# Tuning a minibinder against an arginine repressor

A phenylalanine in a loop is the landmark of this site on the arginine repressor from Lapidilactobacillus. Beside it run largely hydrophobic strands, and the site extends to helices bearing lysines and arginines. The binder is a 65-residue miniprotein that meets this surface with two helices and the loop between them.

Target sequence: MKKKERQVILQKIIQEHLVHTQEELQAYLHEYGVRTTQATLSRDLRELKITKMRDEYGKSRYLKLSTETTGDAQARLFSALKTVTKSIDTVEFLVIIHTSPSYGNFLAAALDDLRDTPPTDILGTIAGHDTVVAFCKDIAQAETLSDYLKDHLRLL

Starting binder: SRDAEEERELYRRMQRVIERLKALFLEGNEDDEDWDEELDELSEELMEILERLQEVEERMARRNR

Here is the predicted structure of the unmutated complex.
Amino acid sequence: MKKKERQVILQKIIQEHLVHTQEELQAYLHEYGVRTTQATLSRDLRELKITKMRDEYGKSRYLKLSTETTGDAQARLFSALKTVTKSIDTVEFLVIIHTSPSYGNFLAAALDDLRDTPPTDILGTIAGHDTVVAFCKDIAQAETLSDYLKDHLRLL
Amino acid sequence: SRDAEEERELYRRMQRVIERLKALFLEGNEDDEDWDEELDELSEELMEILERLQEVEERMARRNR
């Protein structure tokens, strides 16, 4: 099944069901004949702007966020960086950011929103529980991105 | 030391993985079913390598105290 078809199904599930856990979301996907890893699902949720939110009773559920057309992607990234970042390092053409636990996908989403915004030129991101890896075209771009992120963290 | 040798091997593994991931982002077709599968496999391996590197480097730092 193609990525776009999978993502249409994912949005349908979120619209039609109250989904509390990623395991429930995977179970619904399986009913549509979709098998996917947790990593692929997390990436889809980021791309679709679907996030886990707590309700008034403290229960988490998945919701699609409204797109903010006037939202400043740069401002969101710097707010996220200040809130969750433990370290920023470069390795080869990668920028590796360690985060507070559970915040990897949150920071990665903020980075993805800047892919087309200079001076960042990110080929793609992957995220774990507390780690984000941004892929750059070469070492020089990774150093540029790292300096850019660190400079804005230092506006502490 | 054994930790230094493990670190060098982890970096060699990492180099192979990150070159393949770069190729996926530059040359891959995101609508291809194989693209997501390969990305997931390589991403999992990279995260394992990074975790192992952190552990090795912490052990080496403790011995240098």

All structures and outcomes here are model predictions, and none has been checked by experiment. Each mutant changes one binder residue and is compared with the parent, the best design up to that point.

## 1. Leu46Met

Is the Leu46Met mutant a stronger binder than the parent?

Prediction: No, much weaker. Leu46, in the binder's second helix, rests against Val133 on a target strand, whereas methionine lies against the target's Ile126. Both side chains are hydrophobic, so the branched shape of leucine may be what suits this spot.

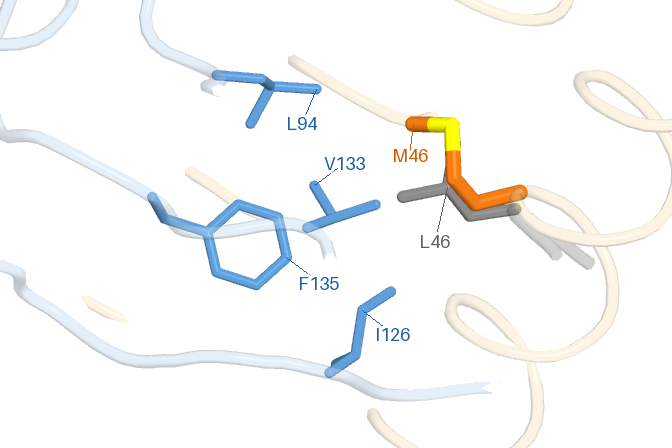
Leu46Met near target Ile126 and Val133, with the old side chain gray, the new one orange and target residues blue. The close-ups each come from a single predicted structure, whose polar contacts are dashed; only those that persist from model to model count as bonds in the text.

## 2. Leu46Gln

Does Leu46Gln leave the binder holding the target better or worse?

Prediction: Far worse. Glutamine cannot be placed with confidence, so its contacts are uncertain. A polar amide is probably a poor substitute for leucine beside the target's nonpolar Val133.

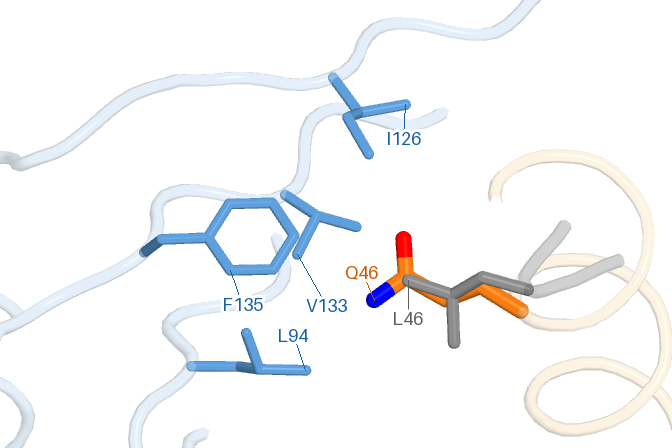
Leu46Gln with target Leu94, Ile126, Val133 and Phe135.

## 3. Ser43Ala

What is the consequence of Ser43Ala for binding?

Prediction: Greatly reduced binding. Serine and alanine both touch the target's Ile126 from the second helix. In the first helix, binder Glu19 loses target Phe93 and binder Lys22 loses target Leu123, but the contacts do not explain why removing one hydroxyl costs so much.

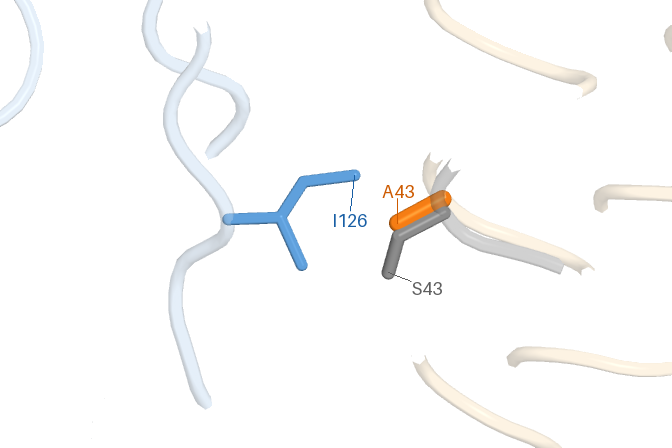
Ser43Ala beside target Ile126.

## 4. Met47Phe

Does Met47Phe improve complementarity at the interface?

Prediction: Yes, binding improves. From the second helix, Met47 meets the target's Ile126, Ala127 and Thr131; phenylalanine keeps these and adds Gly128 and Val133. A hydrophobic side chain less flexible than methionine may settle more readily on this patch. Binder Gln15 also gains a hydrogen bond to target Glu92, and binder Asp31 a contact with target Lys2. This mutant becomes the parent.

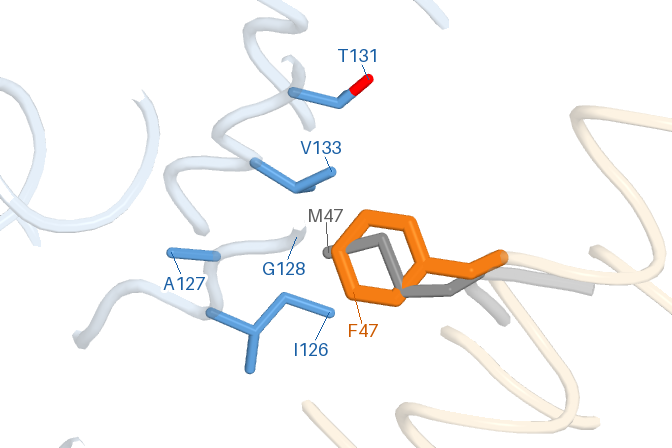
Met47Phe with target Ile126, Ala127, Gly128, Thr131 and Val133.

## 5. Leu39Trp

Is there any binding benefit from Leu39Trp?

Prediction: None; it is a serious liability. Leu39, in the second helix, leans on the target's Arg43, while tryptophan turns to the target's Ile126. Binder Asp31 and Glu33 lose their hold on the target's first two residues, suggesting that the bulky ring displaces this end of the binder.

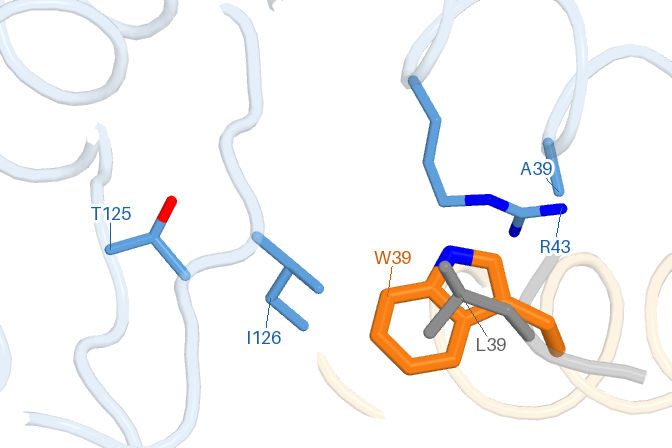
Leu39Trp with target Arg43 and Ile126.

## 6. Asp40Glu

Up, down or flat: where does Asp40Glu take binding?

Prediction: Down. Asp40, in the second helix, hydrogen bonds to the target's Thr37 and Thr40 and forms a salt bridge with its Arg43. Glutamate only rests against target Ala39, and binder Glu33 lets go of target Met1. The charge is the same, so the extra length may be hard to accommodate.

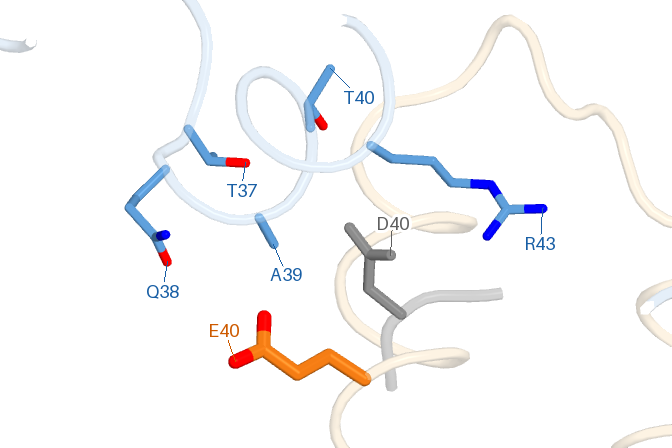
Asp40Glu with target Thr37, Ala39, Thr40 and Arg43.

## 7. Met14Thr

Does the Met14Thr mutant bind more strongly than the parent?

Prediction: No, far more weakly. Met14 reaches from the first helix to Val91 on a target strand, but threonine makes no lasting contact. Binder Leu50 also loses target Ile96. Threonine is probably too short and polar for the job, and it is less suited to a helix.

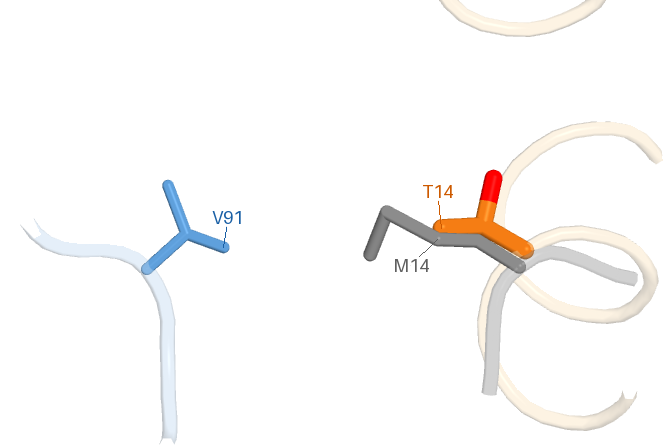
Met14Thr beside target Val91.

## 8. Asp31Ala

Is binding better or worse with Asp31Ala?

Prediction: Neither; it looks about equal. Asp31, in the binder's loop, touches the target's Lys2. Alanine instead makes a backbone-to-backbone hydrogen bond with target Lys3, which needs no particular side chain. Binder Asp40 loses its bonds to target Thr40 and Arg43 without evident cost. The parent stays.

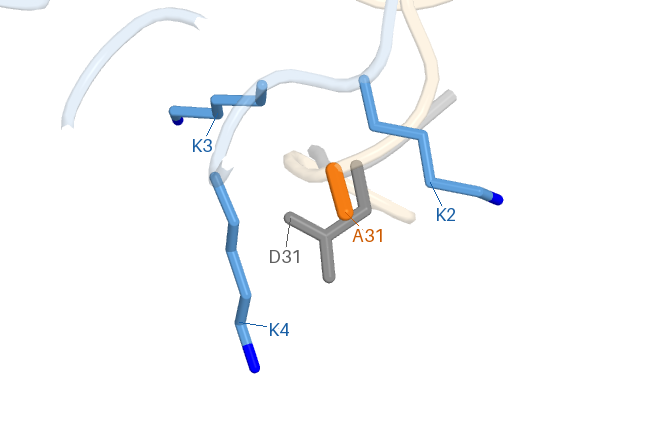
Asp31Ala with target Lys2, Lys3 and Lys4.

## 9. Asp31Glu

In short, what does Asp31Glu do to binding?

Prediction: It leaves binding essentially unaltered. Glutamate trades the contact with target Lys2 for packing against Lys3 and Lys4 and hydrogen bonds to their backbone. With three residues performing alike, this loop position seems tolerant. Aspartate is kept.

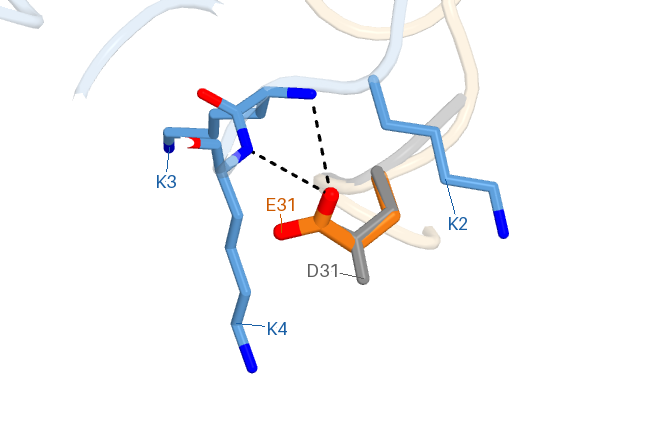
Asp31Glu with target Lys2, Lys3 and Lys4.

## 10. Gln15Asp

Does Gln15Asp make the two surfaces a better match?

Prediction: No, binding worsens sharply. Gln15, in the first helix, hydrogen bonds to Glu92 in a target loop. Aspartate puts a negative charge next to that glutamate, and repulsion is the likely cause. Binder Ile18 also loses target Glu92, and binder Lys22 no longer packs against target Lys137.

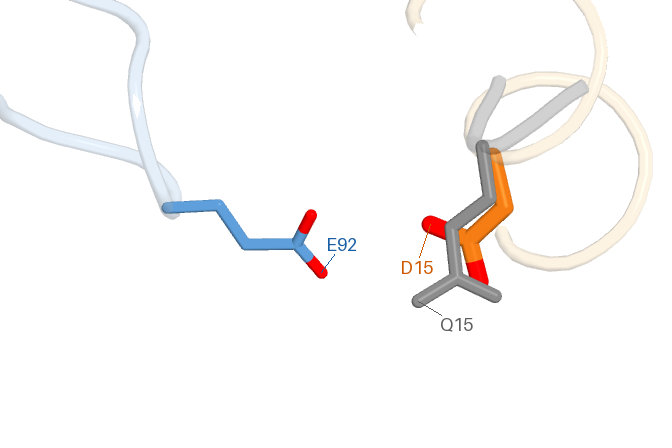
Gln15Asp beside target Glu92.

## 11. Gln15Leu

Does binding gain anything from Gln15Leu?

Prediction: Yes, there is a benefit. Leucine gives up the hydrogen bond and lies against the target's Glu92, while binder Tyr11, one helical turn away, now touches that glutamate and hydrogen bonds to it. Leucine plausibly covers the glutamate's nonpolar stem while tyrosine satisfies its charged tip. This mutant, which also carries Phe47, becomes the parent.

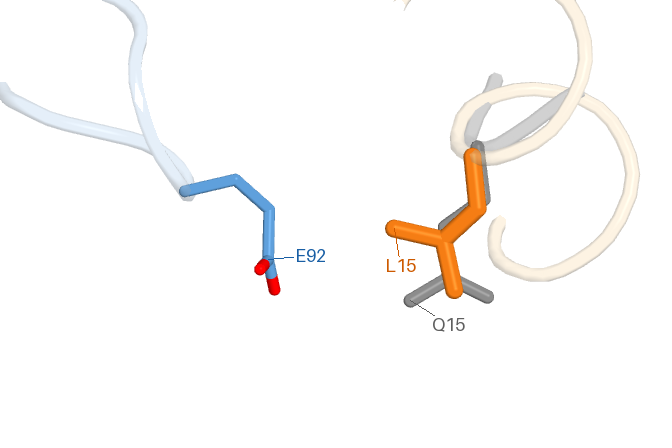
Gln15Leu beside target Glu92.

## 12. Trp35Tyr

Does binding go up, go down or stay flat with Trp35Tyr?

Prediction: It stays flat. Trp35, early in the second helix, only grazes the target's Arg43, and tyrosine has no persistent target contact. There was apparently little to lose, and the parent is unchanged.

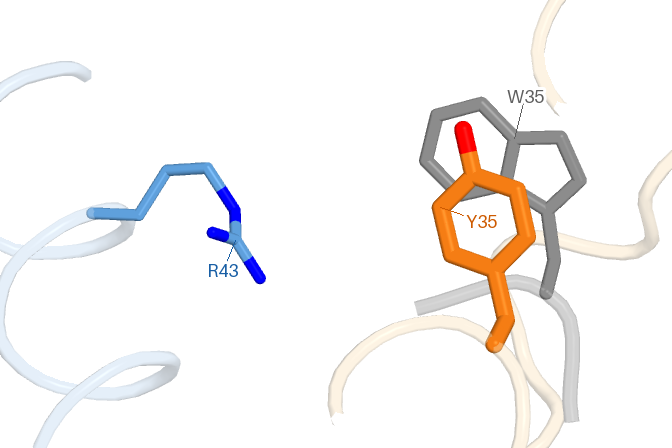
Trp35Tyr near target Arg43.

## 13. Leu39Ile

Is the Leu39Ile mutant a tighter binder than the parent?

Prediction: No, equivalent. Isoleucine rests on the target's Arg43 just as leucine does. Given the tryptophan result, modest size seems to matter more here than where the side chain branches. Leucine remains.

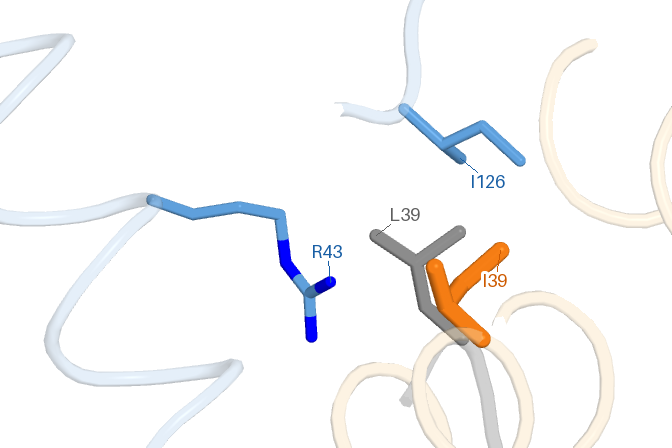
Leu39Ile with target Arg43 and Ile126.

## 14. Asp40Ser

Does Asp40Ser leave binding better or worse?

Prediction: Neither; it is about the same. Serine merely brushes the target's Ala39, giving up the bonds to Thr37, Thr40 and Arg43. Those bonds therefore seem to add little overall, and glutamate's penalty more likely reflects its length than their loss. Aspartate stays.

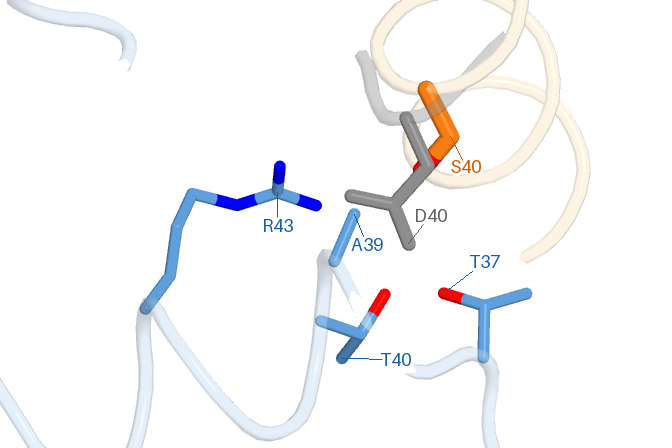
Asp40Ser with target Thr37, Ala39, Thr40 and Arg43.

## 15. Lys22Ala

How is the effect of Lys22Ala best summed up?

Prediction: Reduced binding. From the first helix, Lys22 lies along the target's Phe93, Leu123 and Lys137 and hydrogen bonds to the Lys137 backbone. Alanine keeps only Phe93, which binder Glu19 stops touching. Lysine probably contributes through both its long carbon chain and its amino group.

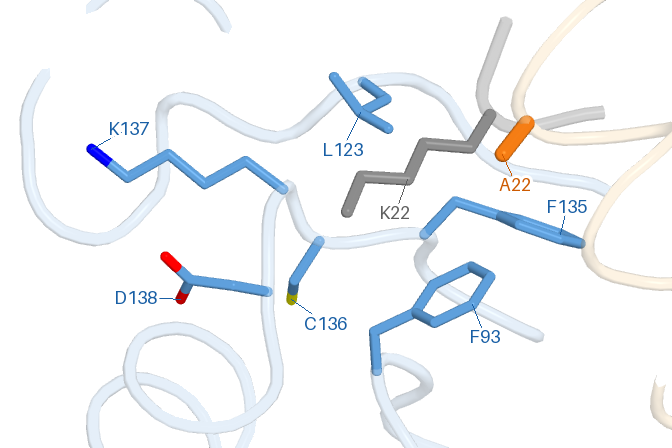
Lys22Ala with target Phe93, Leu123 and Lys137.

## 16. Leu26Gln

Does Leu26Gln improve the fit to the target?

Prediction: No, binding is about unchanged. Both residues touch the target's Leu123 from late in the first helix. The position may be exposed enough for an amide to remain in water. The mutation is not carried forward.

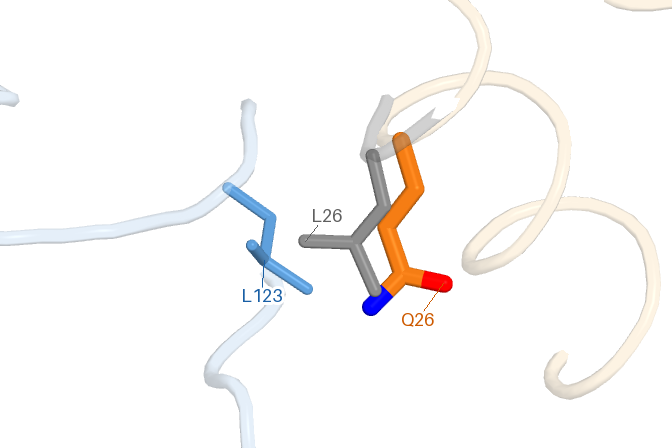
Leu26Gln beside target Leu123.

## 17. Phe25Tyr

Any benefit to binding from Phe25Tyr?

Prediction: None; it is a liability. Phe25, in the first helix, covers the target's Leu123, Gly124 and Phe135. Tyrosine gains a hydrogen bond to the backbone of target Thr125 but loses Leu123. The new bond may not repay the cost of shifting the ring and taking a hydroxyl out of water.

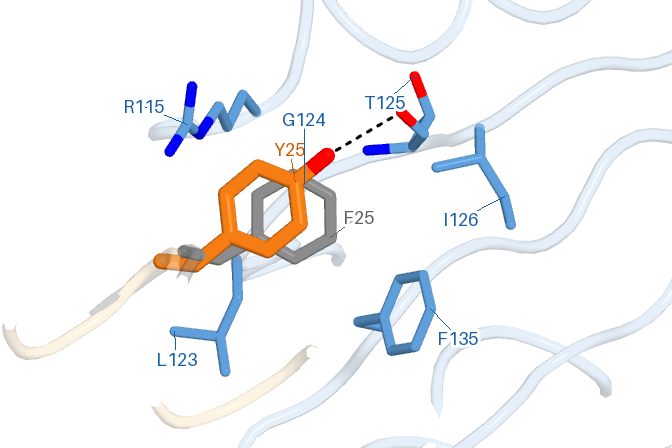
Phe25Tyr with target Leu123, Gly124, Thr125 and Phe135.

## 18. Phe47Leu

Up, down or flat: how does Phe47Leu affect binding?

Prediction: Flat. Leucine keeps the target's Ile126 and Thr131 but loses Ala127, Gly128 and Val133. Binder Leu21 picks up target Ile126 and binder Leu46 picks up target Phe135, which may compensate. An aromatic ring thus appears optional, though the parent keeps phenylalanine.

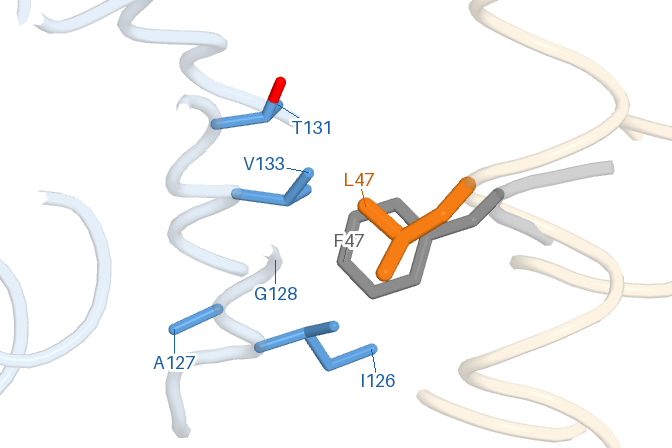
Phe47Leu with target Ile126, Ala127, Gly128, Thr131 and Val133.

## 19. Ile18Leu

Does the Ile18Leu mutant hold the target more strongly than the parent?

Prediction: No, much more weakly. Ile18, in the first helix, sits against the target's Glu92, Phe93 and Leu94. Leucine keeps these and adds Phe135, while binder Ser43 loses target Ile126. The altered branching might nudge the helices out of position, but the contacts alone do not account for so large a drop.

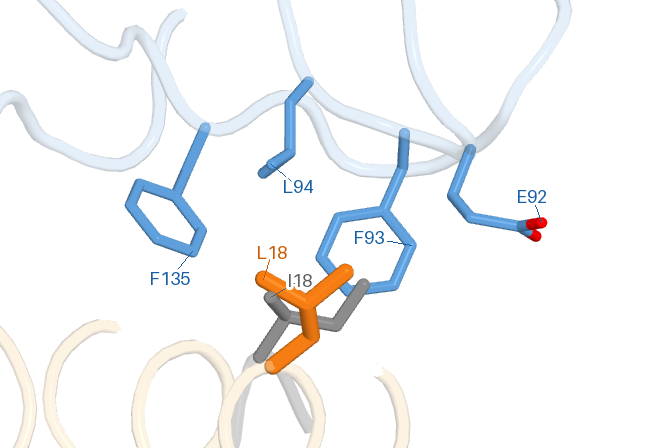
Ile18Leu with target Glu92, Phe93, Leu94 and Phe135.

## The resulting design

The best design carries Met47Phe and Gln15Leu. It is predicted to bind far better than the starting binder, and its interface is modelled with confidence.

Final binder: SRDAEEERELYRRMLRVIERLKALFLEGNEDDEDWDEELDELSEELFEILERLQEVEERMARRNR

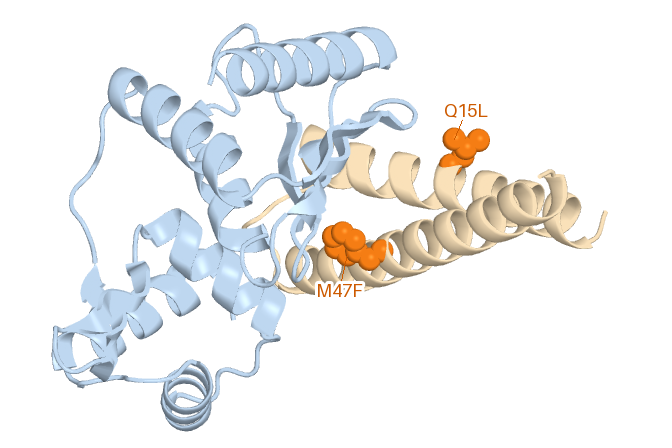
The final complex, with the target pale blue, the binder pale orange and the side chains that differ from the start as orange spheres.

## What does this target want from a binder?

The predictions favor closely fitted hydrophobic side chains over the target's strands and adjoining loop. On the binder's first helix, that means Met14 against target Val91, Ile18 against target Phe93 and Leu94, and Phe25 over target Leu123 and Phe135. They also favor uncharged Leu15 beside target Glu92, with binder Tyr11 supplying the hydrogen bond, and a long Lys22 reaching the backbone of target Lys137.

On the second helix, they favor leucine at 46, serine at 43, phenylalanine or leucine at 47 over target Ile126, and leucine or isoleucine at 39 against target Arg43. Binder positions 26, 31 and 35 tolerate the substitutions tried, and position 40 accepts aspartate or serine.

The predictions argue against a negative charge beside target Glu92, added bulk at binder position 39 or length at 40, shorter side chains at 14 or 22, and a hydroxyl on the ring at 25. Even conservative swaps at 18, 43 and 46 carry large computed penalties, so chemical similarity is no guarantee of a fit.